# Nanobody replacements against a Cytophagia rhodanese domain

The target is a rhodanese domain-containing protein from Cytophagia, possibly one domain of a longer chain.

Target sequence: MQKNTFTDISLSEMQQLRSNTDTVVVDVRESWEFEEFNEGGINIPLADIRQKRDLLDPFQTIIVICTNGVRSKVAAMDYCRVPEWADKKILHVKGGIIESV

Starting nanobody: QVQLQESGGGLVQAGGSLRLSCAASGRTDSIGSVGWFRQAPGKEREFVTAIIGKIGLTNYADSVKGRFTISRDNAKNTAYLQMNSLKPEDTAVYYCAGSGINTVYRERFFDYWGQGTQVTVSS

Co-folded model of the target and the binder:
Amino acid sequence: MQKNTFTDISLSEMQQLRSNTDTVVVDVRESWEFEEFNEGGINIPLADIRQKRDLLDPFQTIIVICTNGVRSKVAAMDYCRVPEWADKKILHVKGGIIESV
Amino acid sequence: QVQLQESGGGLVQAGGSLRLSCAASGRTDSIGSVGWFRQAPGKEREFVTAIIGKIGLTNYADSVKGRFTISRDNAKNTAYLQMNSLKPEDTAVYYCAGSGINTVYRERFFDYWGQGTQVTVSS
């Protein structure tokens, strides 16, 4: 049984780690929220993450973010269940864009 | 360690087409995304389009959707901007830009910049 868990990181740590082409930041907020403000990366609303999973296959590290960490925690847990991704690093921005320290 | 060089600018009649090229050299494996920005006289530089090299994901400014197409040739480390149905409002200096992260948004995430190429669309 493969175990994959995600690691909580800060927003500052996200900014440092993402300067690697094998790393992608996924913002799981709704598109209208992302258009209002964001920290870059790509936008995959939470409801679409399973449908758009293959888009992330080329990346070794996936960092998930939302406004305050609630939706992104759900996404991080879902990504940890993907058997083909057992070797990927799944990181979660605790507190999201607004509340991360 | 990354150099970007635009080419393909020039003078064109309204309704015409141009194709811009952006050739990258140096540490090109550190580039996650390539984008195009433009600056008209007296205006702030604005986003036109960008592409994530690994996955081909694109984003377009509303003002150019359906008329402009970004593409890339990863083997040549070159991105292209096909500009069709050009309007006088498209007149600007066009800048190629590169990002060390995988994004298709926001100028502040683009760290490498070409010198720009002039596009002039006459009526």

The target's site is mostly loops (S19–D22, N38–G41, P58, F59), with strand residues T23, V24 and I42 and helical residues R18, F34 and L55. Numbering is sequential along each chain.

All structures and outcomes here are computed, not measured. Each candidate carries replacements in the nanobody and is compared with the reference, the best design so far. Replacements carry forward only when a candidate becomes the reference.

## 1. K54V, F109N

The predicted affinity of the K54V/F109N candidate comes out far behind the reference. In the reference, CDR2's K54 forms a salt bridge with target D22 and lies against F59, while CDR3's F109 rests on target E39 and G40. Valine removes the charge and asparagine the ring, and no reliable pose emerges.

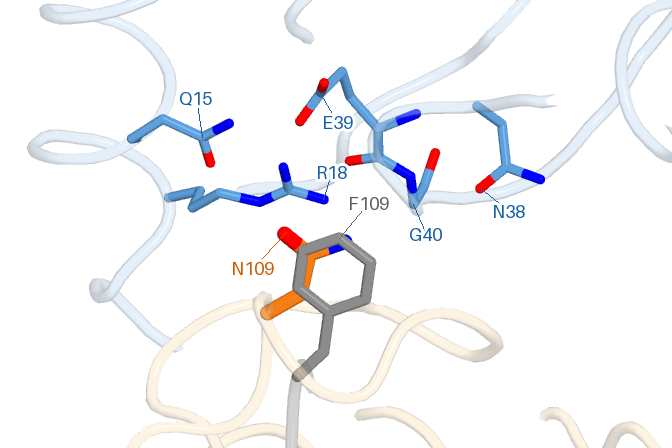
F109N near target E39 and G40, with the old side chain gray, the new one orange and target residues blue. Dashes in these pictures mark polar contacts in a single prediction; the text follows the consensus of the predictions, so the two can differ.

## 2. N102R, T103S

Once N102R and T103S are made, the binder is expected to grip far more loosely. CDR3's N102 hydrogen-bonds to the target backbone at T21 and T23; T103 bonds to G41's backbone and contacts G40. Arginine may be too long, and serine lacks threonine's methyl, but the new placement is uncertain.

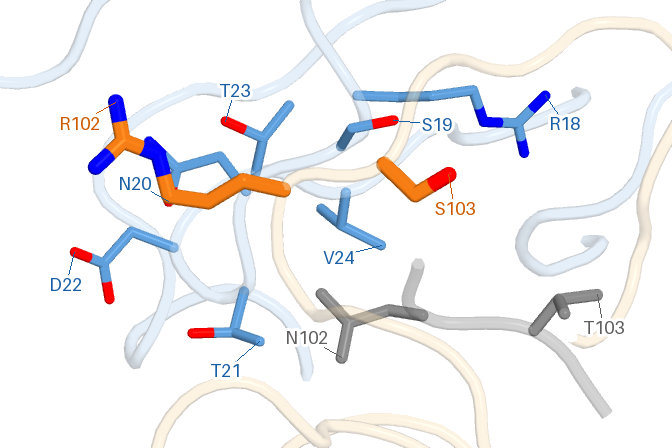
N102R and T103S overlaid on the earlier pose, near target R18–V24.

## 3. G32S, R108F, F109Y

After G32S, R108F and F109Y, the binder shows a large predicted loss in affinity. CDR1's G32 only grazes target T21. Phenylalanine cannot reproduce R108's salt bridge with target E39, and tyrosine adds a hydroxyl to the neighboring ring. Without a dependable model, these effects remain inseparable.

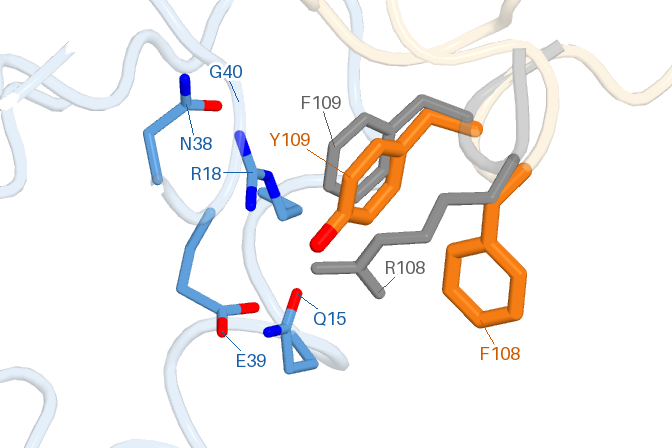
F109Y and R108F overlaid on the earlier pose, near target N38–G40.

## 4. G32A, V104I, Y105T

Against the target, the G32A/V104I/Y105T form is predicted to perform better, and becomes the reference. A32 now sits against target T21. Where V104 skimmed target G41, the larger isoleucine reaches I42. T105 keeps tyrosine's contact with target F34, although T103 loses its G40 packing. Added nonpolar contact plausibly helps, but no replacement is tested alone.

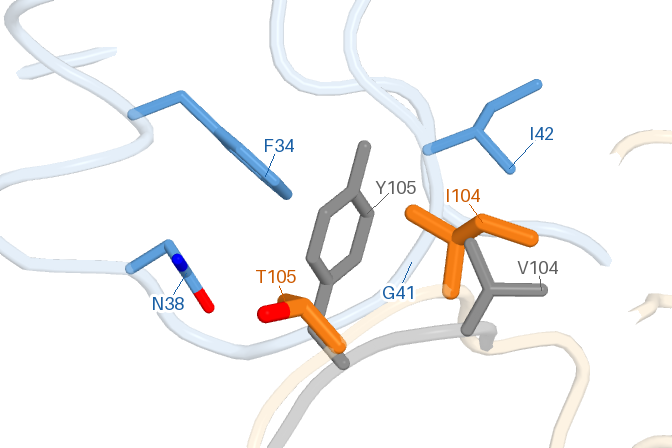
Y105T and V104I near target F34, G41 and I42.

## 5. D29S, S33A, I101A

The D29S/S33A/I101A candidate shows much poorer predicted binding, with no settled pose. In CDR1, D29 brushes target T21 and S33 has no consistent contact. CDR3's I101 leans on target R18, so shortening it to alanine is a plausible cause.

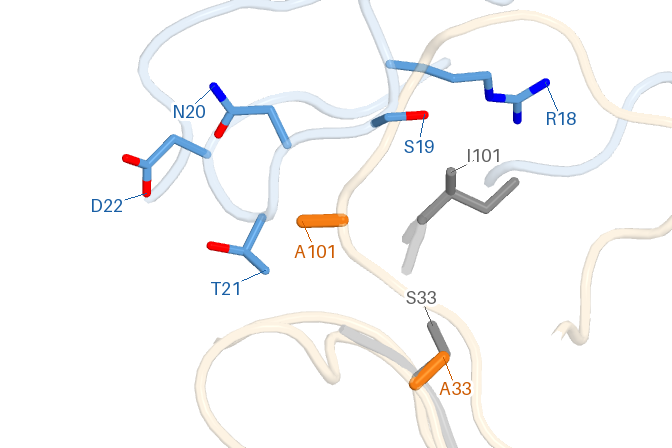
I101A and S33A overlaid on the earlier pose, near target R18–D22.

## 6. A32L, G100H, R106K

The computed affinity of A32L/G100H/R106K comes out behind the reference. L32 still meets target T21, and H100 packs against S19, which glycine hardly reached. R106 hydrogen-bonds to the target backbone at E35 and E36; lysine keeps only E35. With contacts both gained and lost, the cause is unclear.

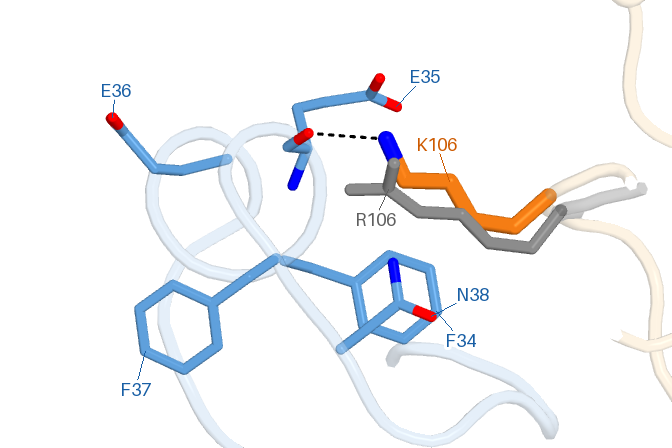
R106K beside target F34–N38.

## 7. I101L, N102V, F109L

Once I101L, N102V and F109L are made, the modelled grip is far looser and the pose unresolved. Valine's side chain cannot make N102's hydrogen bonds to target T21 and T23. The leucines reshape groups that met target R18, E39 and G40, suggesting that hydrophobicity alone is insufficient.

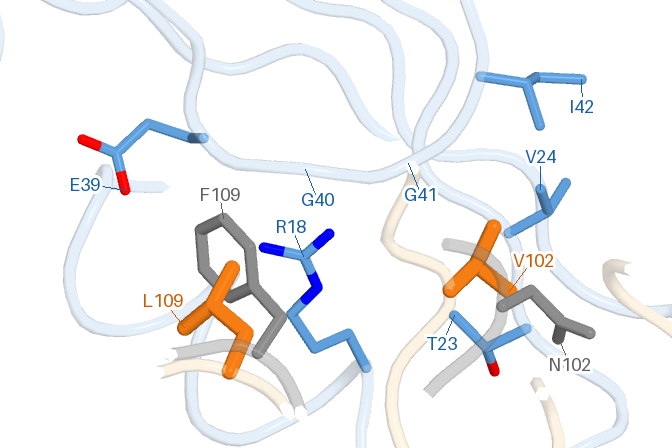
N102V and F109L overlaid on the earlier pose, near target T23, V24, E39 and G40.

## 8. I55L, T103L, R106L

After I55L, T103L and R106L, predicted affinity falls steeply, and no trustworthy complex forms. CDR2's I55 nestles against target L55, P58 and F59, and leucine shifts its branching. The other replacements remove polar side chains from positions bonded to target G41, E35 and E36.

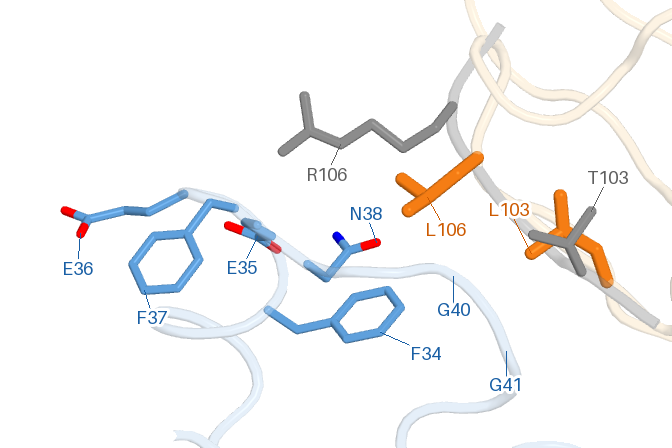
R106L and T103L near target E35, E36, G40 and G41.

## 9. I101Y, T103H

The I101Y/T103H form is predicted to perform far worse than the reference. Rings replace the branched side chains beside target R18 and G41. They may crowd CDR3's approach to the target backbone, though the model is too uncertain to show this.

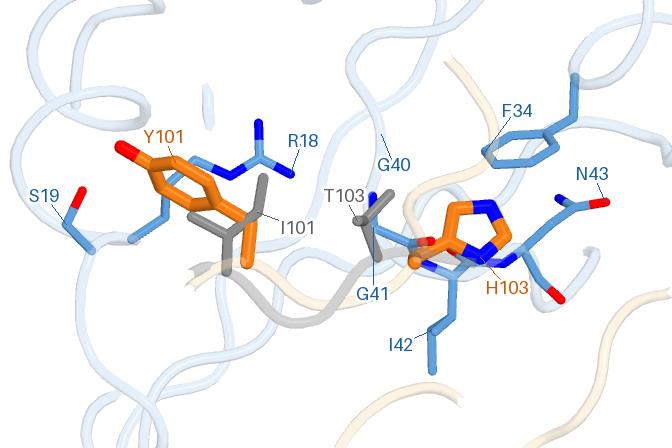
T103H and I101Y overlaid on the earlier pose, near target R18, G40 and G41.

## 10. N102V, T103S, T105I

The N102V/T103S/T105I candidate shows much poorer computed binding and no credible pose. It removes the amide facing target T21 and T23 and trims the threonine beside G41. Isoleucine could suit target F34, but any benefit is hidden.

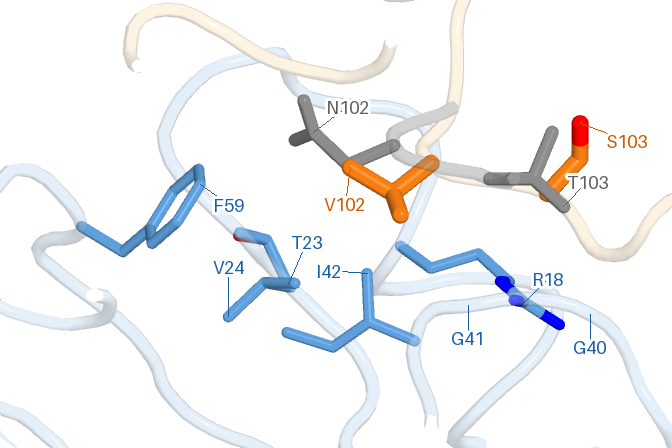
N102V and T103S overlaid on the earlier pose, near target T23, V24 and G41.

## 11. L57F, T103S, F109I

The predicted affinity of L57F/T103S/F109I comes out far behind, with placement undetermined. CDR2's L57 touches target I42, where phenylalanine needs more room. Serine keeps a hydroxyl at the position facing target G41, but isoleucine lacks F109's flat face, which probably suits the exposed backbone around G40.

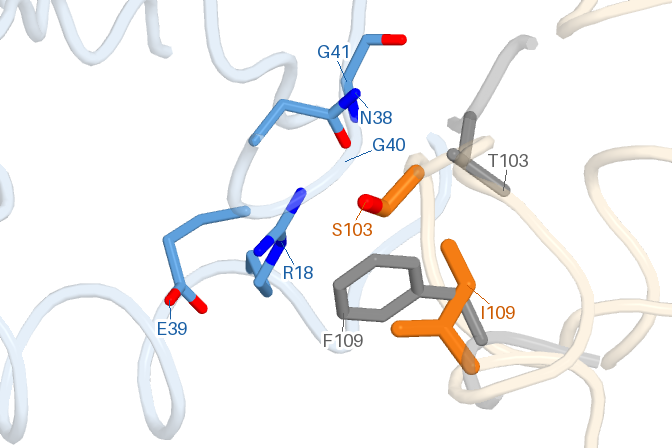
T103S and F109I overlaid on the earlier pose, near target E39–G41.

## 12. D29L, I55D, F109R

Once D29L, I55D and F109R are made, the binder should grip far more loosely, according to the prediction, which finds no clear pose. D29 is peripheral, but the other replacements put charges where nonpolar groups met target L55, P58 and F59, and E39 and G40. Burying those charges is probably costly.

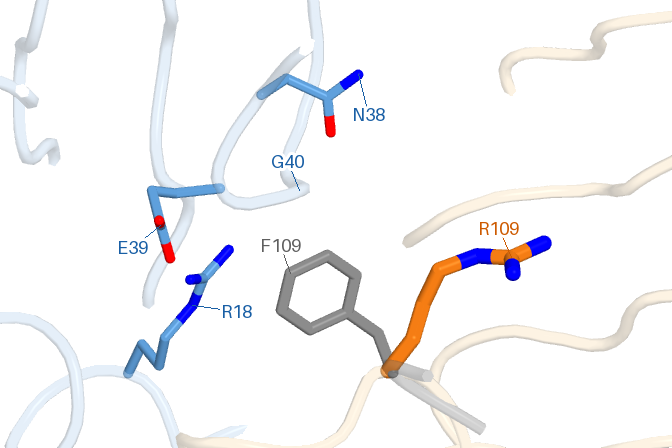
F109R overlaid on the earlier pose, near target R18, E39 and G40.

## 13. K54R, I104G, F109Y

After K54R, I104G and F109Y, the binder shows a large computed loss in affinity and no reliable docking. Arginine preserves the charge facing target D22, but glycine removes the side chain against I42 and may loosen CDR3. Tyrosine again alters the ring over target E39 and G40.

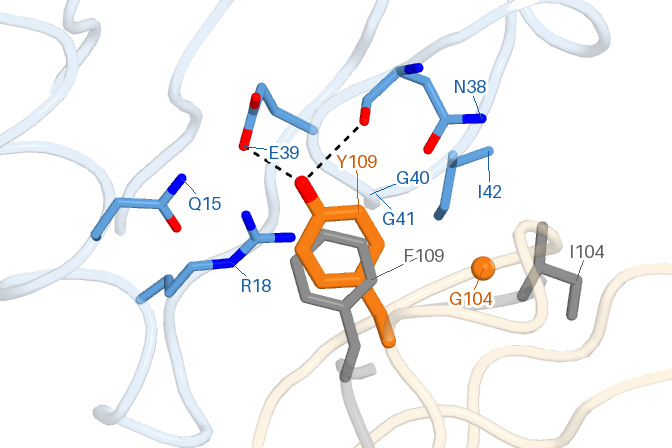
F109Y and I104G near target E39–I42.

## 14. A32S, F109T

The A32S/F109T form is expected to perform far worse, and its position is unresolved. Serine adds polarity against target T21, while threonine offers much less surface than phenylalanine to E39 and G40. Either could contribute.

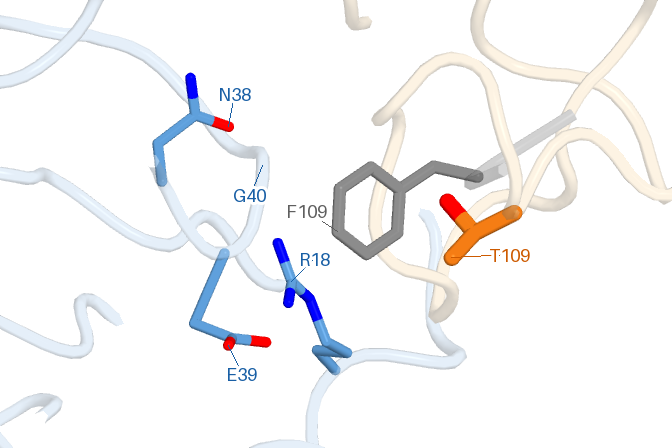
F109T overlaid on the earlier pose, near target N38–G40.

## 15. G53L, G56D, G100E

The G53L/G56D/G100E candidate shows better predicted binding and becomes the reference. CDR2 positions 53 and 56 have no lasting target contact before or after. E100 brushes target N20 as well as R18 and S19, and I101 gains packing against S19. Replacing glycines may steady the loops, but the contacts explain little.

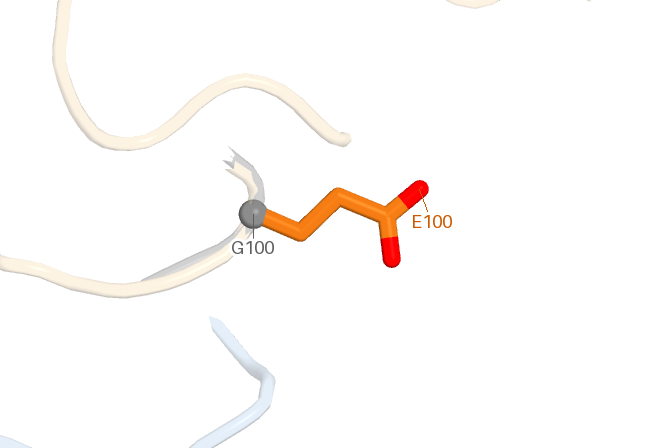
Close-up of G100E, with no target residue near enough to draw.

## 16. I31L, R106G

The modelled affinity of I31L/R106G comes out ahead, making it the reference. CDR1's L31 grazes target T21 just as isoleucine did. G106 gives up the hydrogen bonds to target E35 and E36, while T103 regains its G40 packing. Glycine may let CDR3 settle in a way lysine and leucine would not, though it is never tested alone.

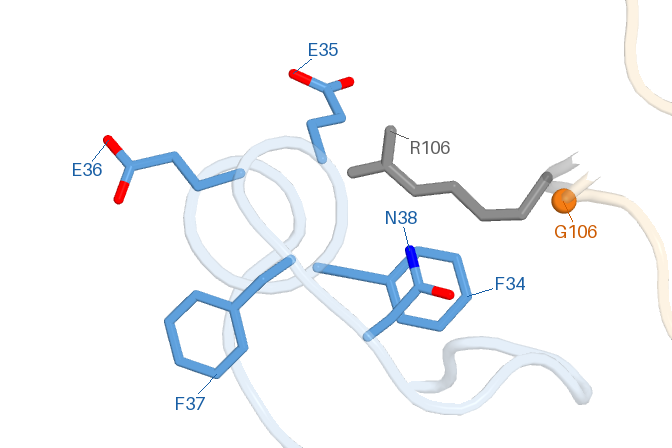
R106G beside target F34–N38.

## 17. L57D, F109T

Once L57D and F109T are made, the predicted grip is far looser, with no convincing pose. Aspartate puts a charge where leucine met hydrophobic target I42, and threonine again removes the ring covering E39 and G40. Both seem poor chemical matches.

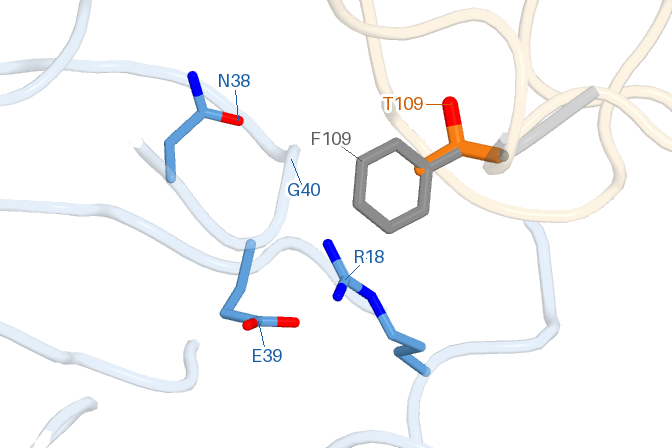
F109T overlaid on the earlier pose, near target R18, E39 and G40.

## 18. I52L, I55K

After I52L and I55K, the binder shows a large predicted loss in affinity. CDR2's L52 packs against target I42 and F59, which isoleucine only skimmed. K55 keeps target L55 and P58 and bonds to target D54's backbone, but loses F59. E100 also loses a backbone hydrogen bond with target N20. The new contacts apparently do not offset these losses.

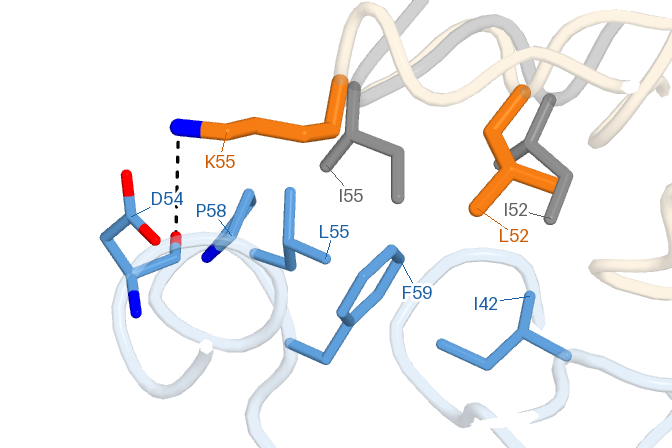
I55K and I52L near target I42, D54, L55, P58 and F59.

## What this target wants

Candidate 16 is the best overall, with a confidently modelled interface and far better predicted binding than the start. It carries I31L, G32A, G53L, G56D, G100E, V104I, Y105T and R106G.

Final nanobody: QVQLQESGGGLVQAGGSLRLSCAASGRTDSLASVGWFRQAPGKEREFVTAIILKIDLTNYADSVKGRFTISRDNAKNTAYLQMNSLKPEDTAVYYCAGSEINTITGERFFDYWGQGTQVTVSS

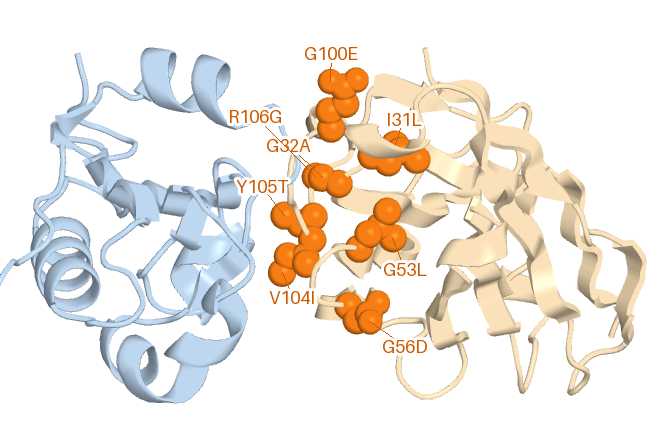
The final complex, with the target pale blue, the binder pale orange and changed side chains as orange spheres.

The predictions favor a CDR3 that lies along the target's backbone. N102's amide bonds to target T21 and T23, and the small, branched T103 to G41. The backbones of E100 and I104 pair with target N20 and G41, and R108 now bonds to N38's backbone. Packing comes from aliphatic I101 on target R18 and S19, I104 on I42, compact T105 on F34, and aromatic F109 on E39 and G40.

In CDR2, the favored pattern is positive K54 against target D22, hydrophobic I55 against target L55, P58 and F59, and L57 against I42. CDR1 contributes the small A32 against target T21.

The predictions disfavor charges at binder positions 55 and 57, and every candidate altering K54, I55, L57, I101, N102, T103, R108 or F109 scores far worse, even with conservative replacements. Because replacements always come in groups, these positions are best treated as ones to preserve, without assuming that each is individually essential.